Student: The target is a bacterial arsenate reductase, with the sequence MPAPPKFYWKSTCTSCRNARKVLHERGVQVEEINYARKALDAGTIAAIVQAAGGVAKVLNTRHEVAKTQGWSEEPPDEAAFVAAAATEPNLLRRPILVRGKTVLVGYDKTNEARWAAL

The starting minibinder is SKEFKARIFRLMREFEDLFESAAAALGDPELKEMVKEMEIKFDDIVEAIFKAEDEEARELYLRLAEKYLKEFKKEVAKFLKKKKRKKKR

Modelled complex:
């Protein structure tokens, strides 16, 4: 069953706005989920982690909690990450697009071409 | 304008930096609630800035964002000093 693509973002995030602009310019229809306004529940975070292929794919390693816990070197397991991110969503990288089996995480020079190719 | 976009993106970066530093203290329920409320306010203001069709309205919202960011910085700093003094010194 095809679900509409989901775009997880915050209005205050520059990379999110850059990615959003590309989606709009290319006419890619998405469900925009601003999780500053409505928190992501643990089930949703788990689904994102699973779609992306693991915690390491979505973990914001620059986050102070991740640095303090050493998570850039040893990511937590899914259950531990989901519990932490449910209360501290900035542990997720942003933006995140989930479009079928395609998951794009972050928007920067290393992956701009993937966003542009949608 | 280019100057306007530079100002809003600078504010957005400062905002994210503040949230990251406050996240290190998110074990405190009072600070956590304050950070959440301010995030919602800034998200609304930033959205209003980008949706505004009138440069005068955008400038007013930008000044509002600047004022709220300064007040939020002060509140976070006061909170962290209060916690520091409650630890044995």
């Amino acid at each position: 069953m095809p679900a509409p693509p989901k775009f997880y973002w915050k209005s205050t995030c520059t990379s999110c706005r850059n990615a959003r602009k590309v989606l709009h310019e290319r006419g890619v229809q998405v469900e925009e989920i601003n999780y500053a306004r409505k928190a992501l529940d643990a089930g949703t975070i788990a689904a994102i982690v699973q779609a992306a292929g693991g915690v390491a794919k979505v973990l914001n390693t620059r986050h102070e909690v991740a640095k303090t816990q050493g998570w850039s070197e040893e990511p937590p397991d899914e259950a531990a990450f989901v519990a932490a991110a449910a209360t501290e969503p900035n542990l997720l990288r942003r933006p995140i697009l989930v479009r079928g089996k395609t998951v794009l995480v972050g928007y920067d020079k290393t992956n701009e071409a993937r966003w542009a190719a949608l | 304008s280019k100057e306007f976009k530079a100002r809003i993106f600078r504010l957005m970066r400062e905002f994210e930096d503040l949230f990251e530093s406050a996240a290190a203290a998110l074990g405190d329920p009072e600070l956590k609630e304050m950070v959440k409320e301010m995030e919602i306010k800034f998200d609304d203001i930033v959205e209003a800035i980008f949706k505004a069709e009138d440069e005068e309205a955008r400038e007013l919202y930008l000044r509002l964002a600047e004022k709220y960011l300064k007040e939020f910085k002060k509140e976070v700093a006061k909170f962290l000093k209060k916690k520091k003094r409650k630890k044995k010194r």

Tutor: All the structures and binding outcomes we discuss are computed predictions rather than measurements.

Student: What does Ala24→Gln + Lys32→Gly + Glu47→Lys do to the starting binder?

Tutor: It is predicted to be very damaging, and no reliable binding arrangement emerges. Glu47, on the binder's second helix, has a hydrogen bond to target Ser11 and a salt bridge to target Arg17. Lysine would plausibly repel that arginine, though glycine may also loosen the helix. The start remains our reference, the best design so far.

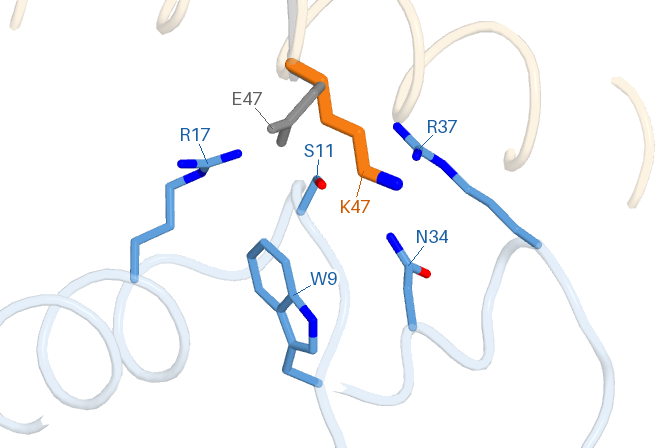
Glu47→Lys overlaid on the reference pose, with the old side chain gray, the new one orange and target residues, including Ser11 and Arg17, blue. Only one of the repeated predictions is pictured each time, with dashes for its possible hydrogen bonds; some don't hold up in repeat predictions, and the text doesn't count them.

Student: How about Ala23→Met + Lys32→Glu + Asp43→Gln?

Tutor: The modelled interaction gets much weaker, with no dependable pose. In the reference, Asp43 hydrogen-bonds to target Ser11 and Asn34 and pairs with target Arg37. Neutral glutamine cannot form that salt bridge, a likely cost, though the mutations aren't tested separately.

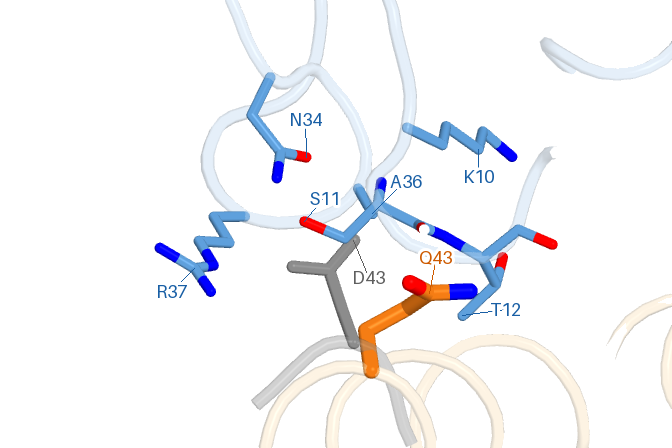
Asp43→Gln overlaid on the reference pose, near target Ser11, Asn34 and Arg37.

Student: And Met12→Lys + Asp44→Ser + Val46→Met?

Tutor: This is expected to hurt badly, and the binder's placement becomes uncertain. Met12, on the first helix, lies against target Thr12, Cys13 and Thr14, where a charge may be hard to bury. The step also removes Asp44's salt bridge to target Arg37 and enlarges Val46 beside target Thr12.

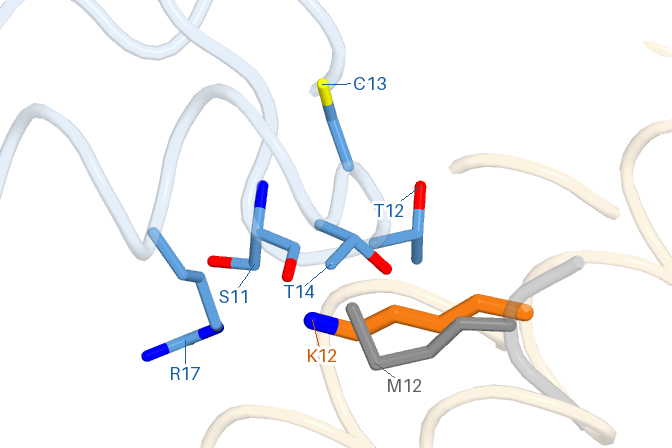
Met12→Lys overlaid on the reference pose, near target Thr12, Cys13 and Thr14.

Student: What follows from Glu16→Gln + Ala23→Arg + Ala24→Arg?

Tutor: A weaker modelled interaction, without a trustworthy pose. Glu16 rests on target Cys13 and forms a salt bridge with target Arg94. Glutamine keeps the shape but loses the charge, while the arginines may crowd target His63 and Glu64.

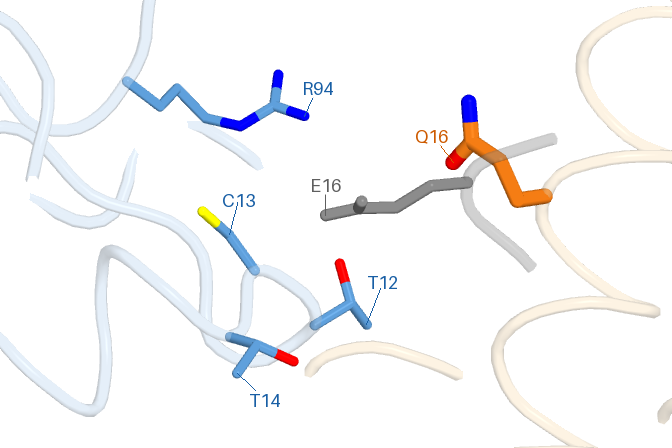
Glu16→Gln with target Cys13 and Arg94.

Student: Suppose we take Phe9→Gln + Leu11→Val + Glu16→His.

Tutor: That is predicted to be damaging, and the docking is again unresolved. Histidine cannot supply a negative charge for target Arg94, and glutamine removes the ring that lies on target Thr14. Binder Leu11 has no lasting target contact to lose.

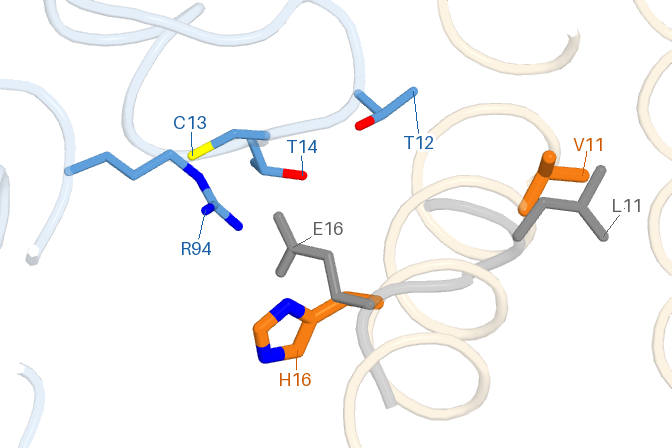
Glu16→His + Leu11→Val with target Cys13 and Arg94.

Student: What about Glu16→Ala + Ala23→Val + Glu39→Asp + Asp43→Glu?

Tutor: It is expected to hurt greatly, leaving no credible pose. Alanine cannot pair with target Arg94. The acid swaps preserve charge but alter reach, which may upset Glu39's salt bridge to target Lys10 and Asp43's bonds around target Ser11.

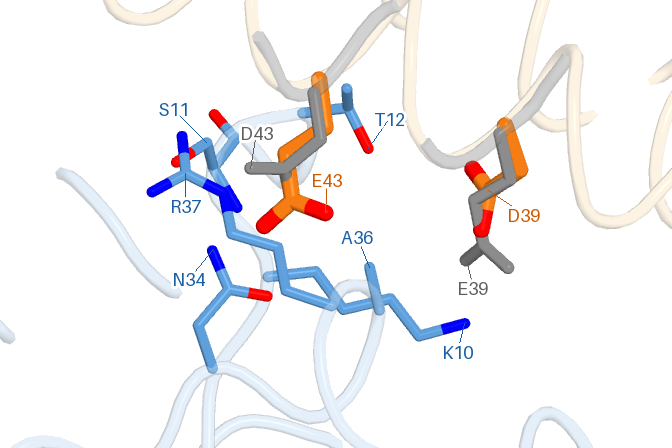
Asp43→Glu + Glu39→Asp overlaid on the reference pose, near target Lys10, Ser11 and Arg37.

Student: And Ile40→Ala + Asp44→Glu + Glu47→Asp?

Tutor: The modelled interaction gets stronger, making this the new reference. Asp47 gives up the hydrogen bond to target Ser11 but pairs with both target Arg17 and Arg37. Glu44 now leans on Arg37 without a salt bridge, and Ala40 only grazes the target. The shorter acid may sit better between the arginines, though the gain belongs to the whole set.

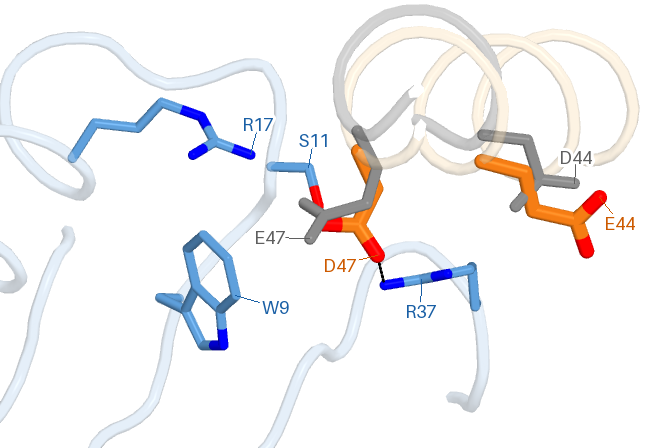
Glu47→Asp + Asp44→Glu with target Ser11, Arg17 and Arg37.

Student: How does Phe19→Thr + Glu39→Asp + Asp47→His fare?

Tutor: The prediction is that it is severely damaging, with no settled placement. Histidine removes the acid between the target's arginines, Asp39 may fall short of target Lys10, and threonine offers target Asn90 less surface than the ring does.

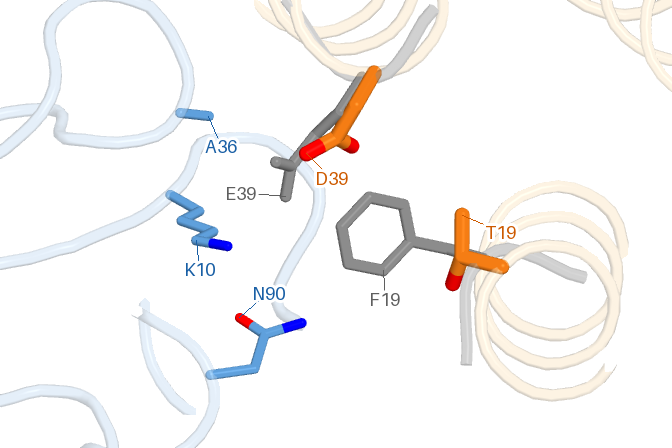
Glu39→Asp + Phe19→Thr overlaid on the reference pose, near target Lys10, Ala36 and Asn90.

Student: What of Phe9→His + Phe42→Trp + Glu44→Asp + Phe50→Asn?

Tutor: The modelled interaction weakens sharply, and the pose is uncertain. These phenylalanines cover target Thr14, Thr12 and Arg17, respectively. Tryptophan may be too bulky and asparagine too small and polar. Asp44 simply restores the starting residue.

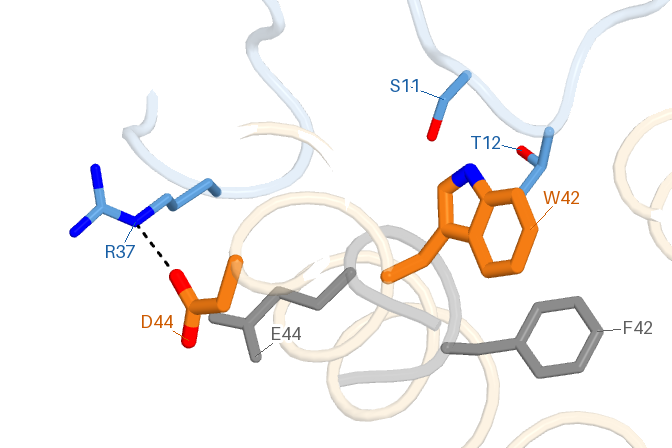
Phe42→Trp + Glu44→Asp with target Ser11, Thr12 and Arg37.

Student: And Glu39→Tyr + Val46→Asn?

Tutor: These are expected to hurt considerably, with no convincing complex. Tyrosine cannot keep the salt bridge to target Lys10, and asparagine puts a polar group where valine nestles against target Ser11 and Thr12. Either could be responsible.

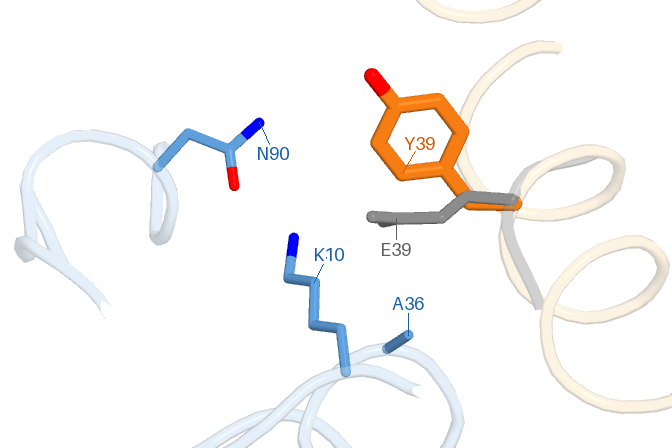
Glu39→Tyr overlaid on the reference pose, near target Lys10 and Ala36.

Student: What happens with Phe19→Ile + Ala24→Pro + Lys32→Leu?

Tutor: The modelled interaction becomes far weaker. Leu32 lies against target Thr87 but loses lysine's salt bridge to target Glu88. Ile19 only brushes target Asn90, and Pro24 leaves target Glu64, possibly bending the first helix. Binder Asp47 also loses its pairing with target Arg17.

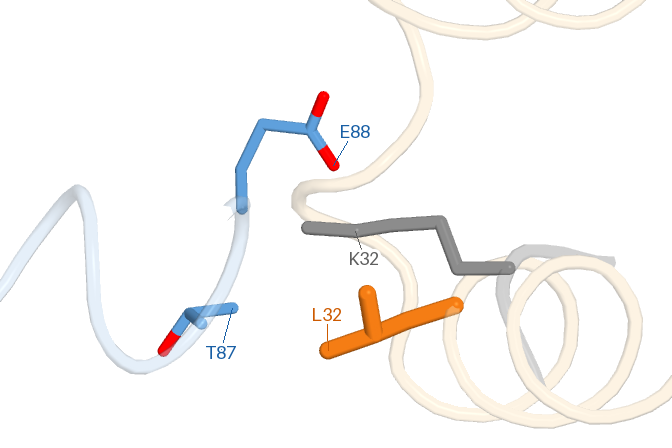
Lys32→Leu with target Thr87 and Glu88.

Student: How about Phe19→Leu + Glu20→Asp?

Tutor: This pair is predicted to be advantageous and becomes the reference. Leu19 touches the target only lightly, but Asp20 gains a hydrogen bond to target Asn90, despite approaching the like-charged target Glu88. Binder Glu16 adds a salt bridge to target Lys10 and hydrogen bonds to target Thr12 and Asn90. Those gains apparently outweigh losing Glu39's packing on Lys10 and Asp47's bridge to target Arg17.

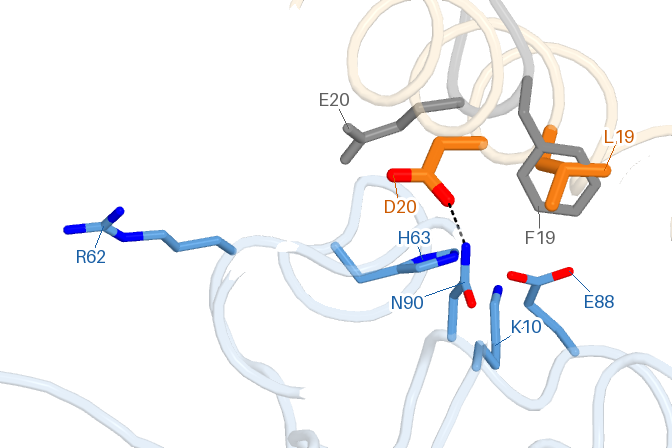
Glu20→Asp + Phe19→Leu with target Lys10, Glu88 and Asn90.

Student: From there, what does Glu16→Asp + Ala23→Ser + Lys32→Glu + Glu44→Ile do?

Tutor: It is expected to hurt a great deal, and no firm pose remains. Aspartate may be too short to link target Lys10, Thr12, Asn90 and Arg94 as Glu16 does. Glu32 also brings another negative charge toward the region of target Glu88.

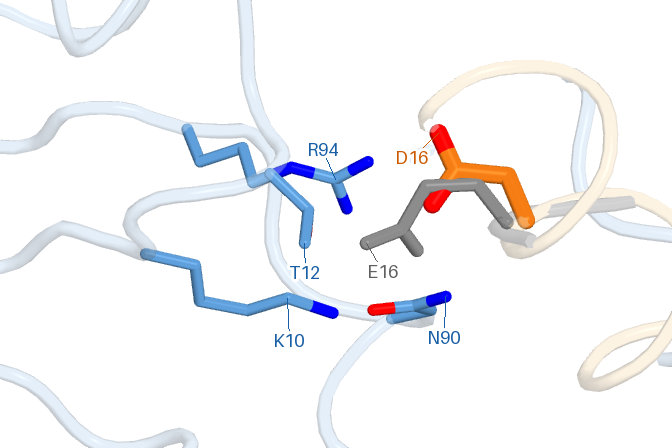
Glu16→Asp overlaid on the reference pose, near target Lys10, Thr12, Asn90 and Arg94.

Student: And Glu16→Leu + Glu44→Gln + Asp47→Lys?

Tutor: That is predicted to be highly damaging, with the binder's position unresolved. Leucine can make none of Glu16's polar bonds, and lysine puts a positive charge where Asp47 pairs with target Arg37.

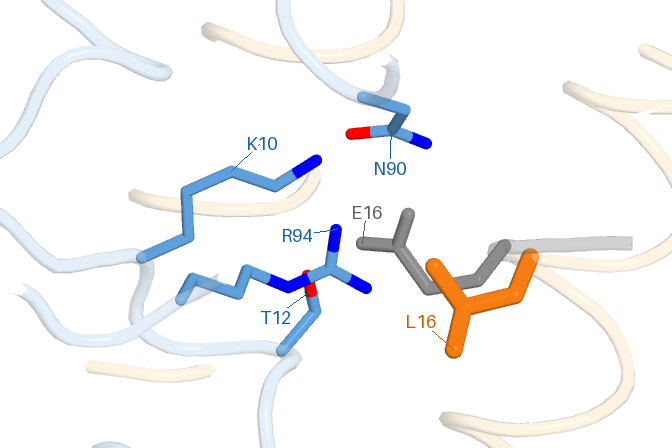
Glu16→Leu overlaid on the reference pose, near target Lys10, Thr12, Asn90 and Arg94.

Student: What about Leu11→Val + Glu16→Asn?

Tutor: The modelled interaction gets weaker. Asn16 hydrogen-bonds to the backbone of target Thr12, but the links to target Lys10, Asn90 and Arg94 disappear. Binder Met12 also slips off target Cys13, and binder Phe15 off Thr12. Since position 11 stays clear of the target, losing the glutamate is the likelier cause.

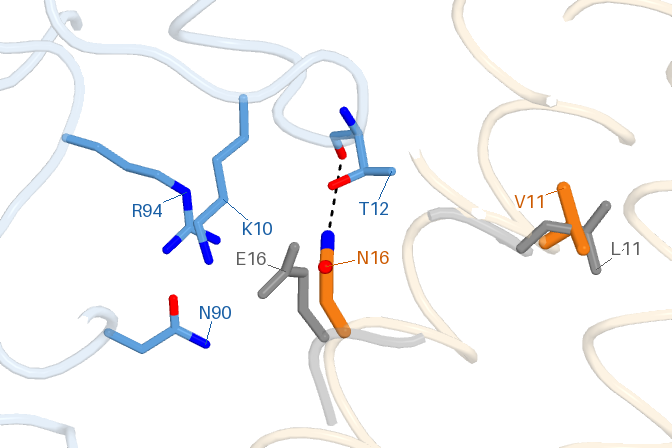
Glu16→Asn + Leu11→Val with target Lys10, Thr12, Asn90 and Arg94.

Student: And Ala6→Arg + Asp47→Glu?

Tutor: This is expected to hurt. Arg6 makes no steady contact, and Glu47 keeps the salt bridge to target Arg37, against which binder Ala40 now rests. However, binder Glu16 loses its bonds to target Lys10, Thr12 and Asn90. Perhaps the longer acid shifts the whole binder.

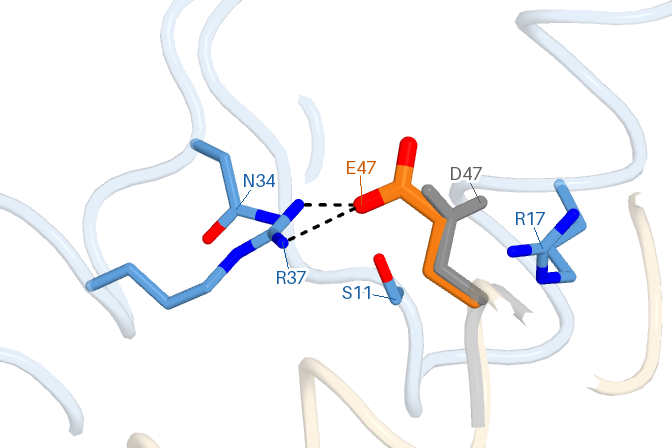
Asp47→Glu with target Arg17 and Arg37.

Student: How does Phe9→Tyr + Phe15→His + Glu75→Ala do?

Tutor: It is predicted to be tolerated, with no clear gain, so the reference stays. Tyr9 still covers target Thr14 and His15 still covers target Thr12, suggesting that other rings can serve here. Position 75 is away from the interface, and binder Ala23 loses contact with target Glu88.

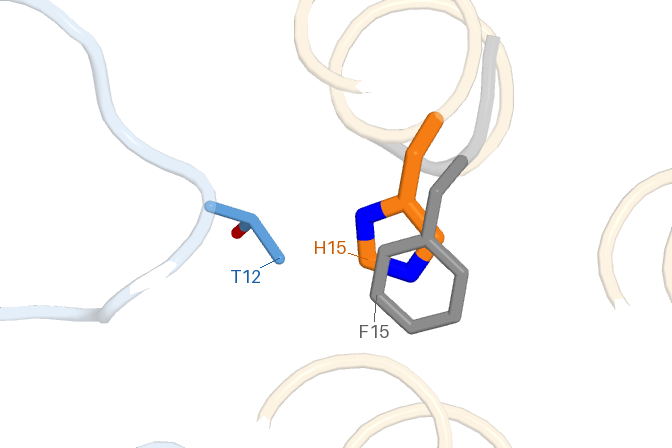
Phe15→His with target Thr12.

Student: What about Phe15→Leu + Ala23→Lys + Asp43→Gln?

Tutor: The modelled interaction is much weaker, with no reliable arrangement. Asp43 fits closely against target Ser11, Ala36 and Arg37, bonding to Ser11's backbone as well as to Asn34 and Arg37. Longer, neutral glutamine probably disrupts this, although losing the ring at 15 or enlarging Ala23 could contribute.

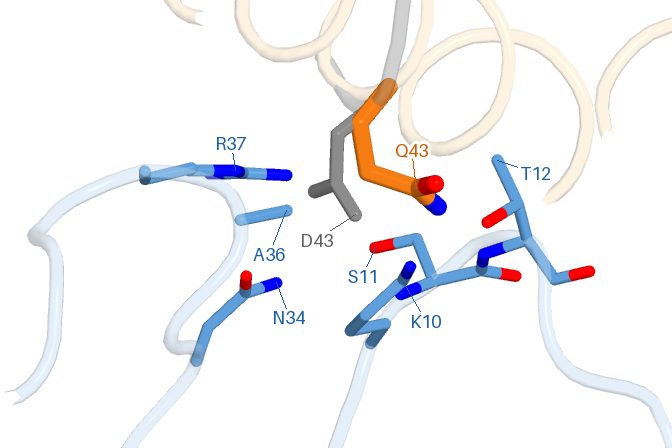
Asp43→Gln overlaid on the reference pose, near target Ser11, Asn34, Ala36 and Arg37.

Student: And Ala22→Gln + Glu56→Arg + Leu64→Glu + Arg89→Gln?

Tutor: These are expected to help, and they are carried forward. None touches the target steadily: they lie on the binder's first helix, third helix and tail. Binder Lys32 gains a hydrogen bond to target Thr87 while binder Ala23 leaves target Glu88, but the contacts don't really explain the gain.

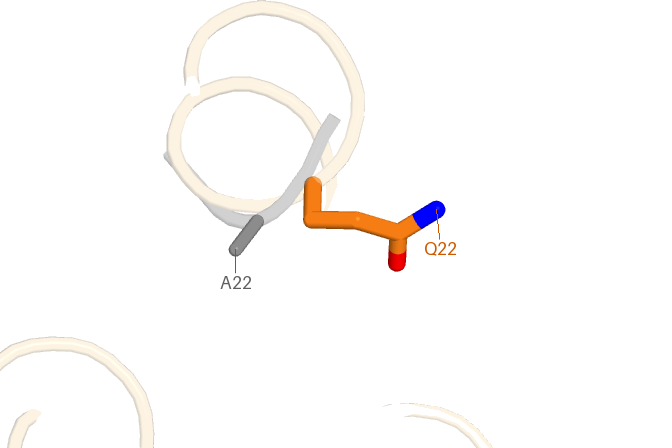
Ala22→Gln, with no target residue near enough to be drawn.

Student: Which design is best overall?

Tutor: This latest reference, whose modelled interaction is far stronger than the start's and whose interface is confidently predicted. It combines Ile40→Ala + Asp44→Glu + Glu47→Asp, then Phe19→Leu + Glu20→Asp, then Ala22→Gln + Glu56→Arg + Leu64→Glu + Arg89→Gln.

Its sequence is SKEFKARIFRLMREFEDLLDSQAAALGDPELKEMVKEMEAKFDEIVDAIFKAEDERARELYLREAEKYLKEFKKEVAKFLKKKKRKKKQ

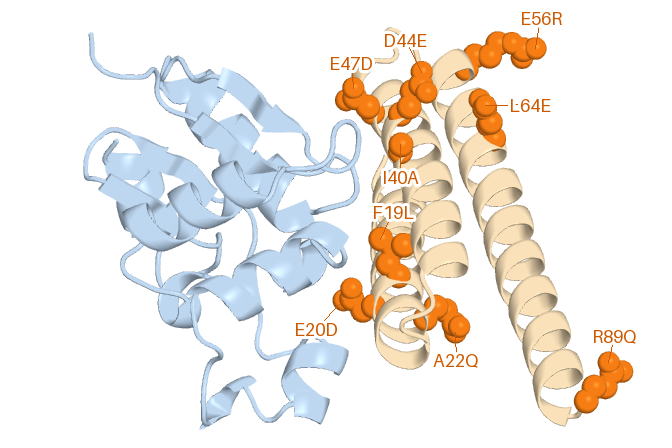
The final complex, with the target pale blue, the binder pale orange and side chains that differ from the start as orange spheres.

Student: So what does this target want from a binder?

Tutor: The predictions favor acids of the proper length facing its basic residues. Binder Glu16 links target Lys10, Thr12, Asn90 and Arg94. Binder Glu39 pairs with Lys10, Asp43 engages target Ser11, Asn34 and Arg37, and Asp47 also pairs with Arg37. At the edge, binder Asp20 and Lys32 offer hydrogen bonds to target Asn90 and Thr87.

They also favor nonpolar cover for the target's Ser11–Thr14 stretch, from binder Met12, Phe42 and Val46, with a ring at 15, and Phe50 against target Arg17.

Because the mutations come in groups, individual blame is an inference. Still, the predictions argue against neutralizing, reversing or resizing the acids at binder positions 16, 39, 43 and 47, putting charged or polar groups at 12 or 46, enlarging Phe42, and introducing glycine or proline into the binding helices.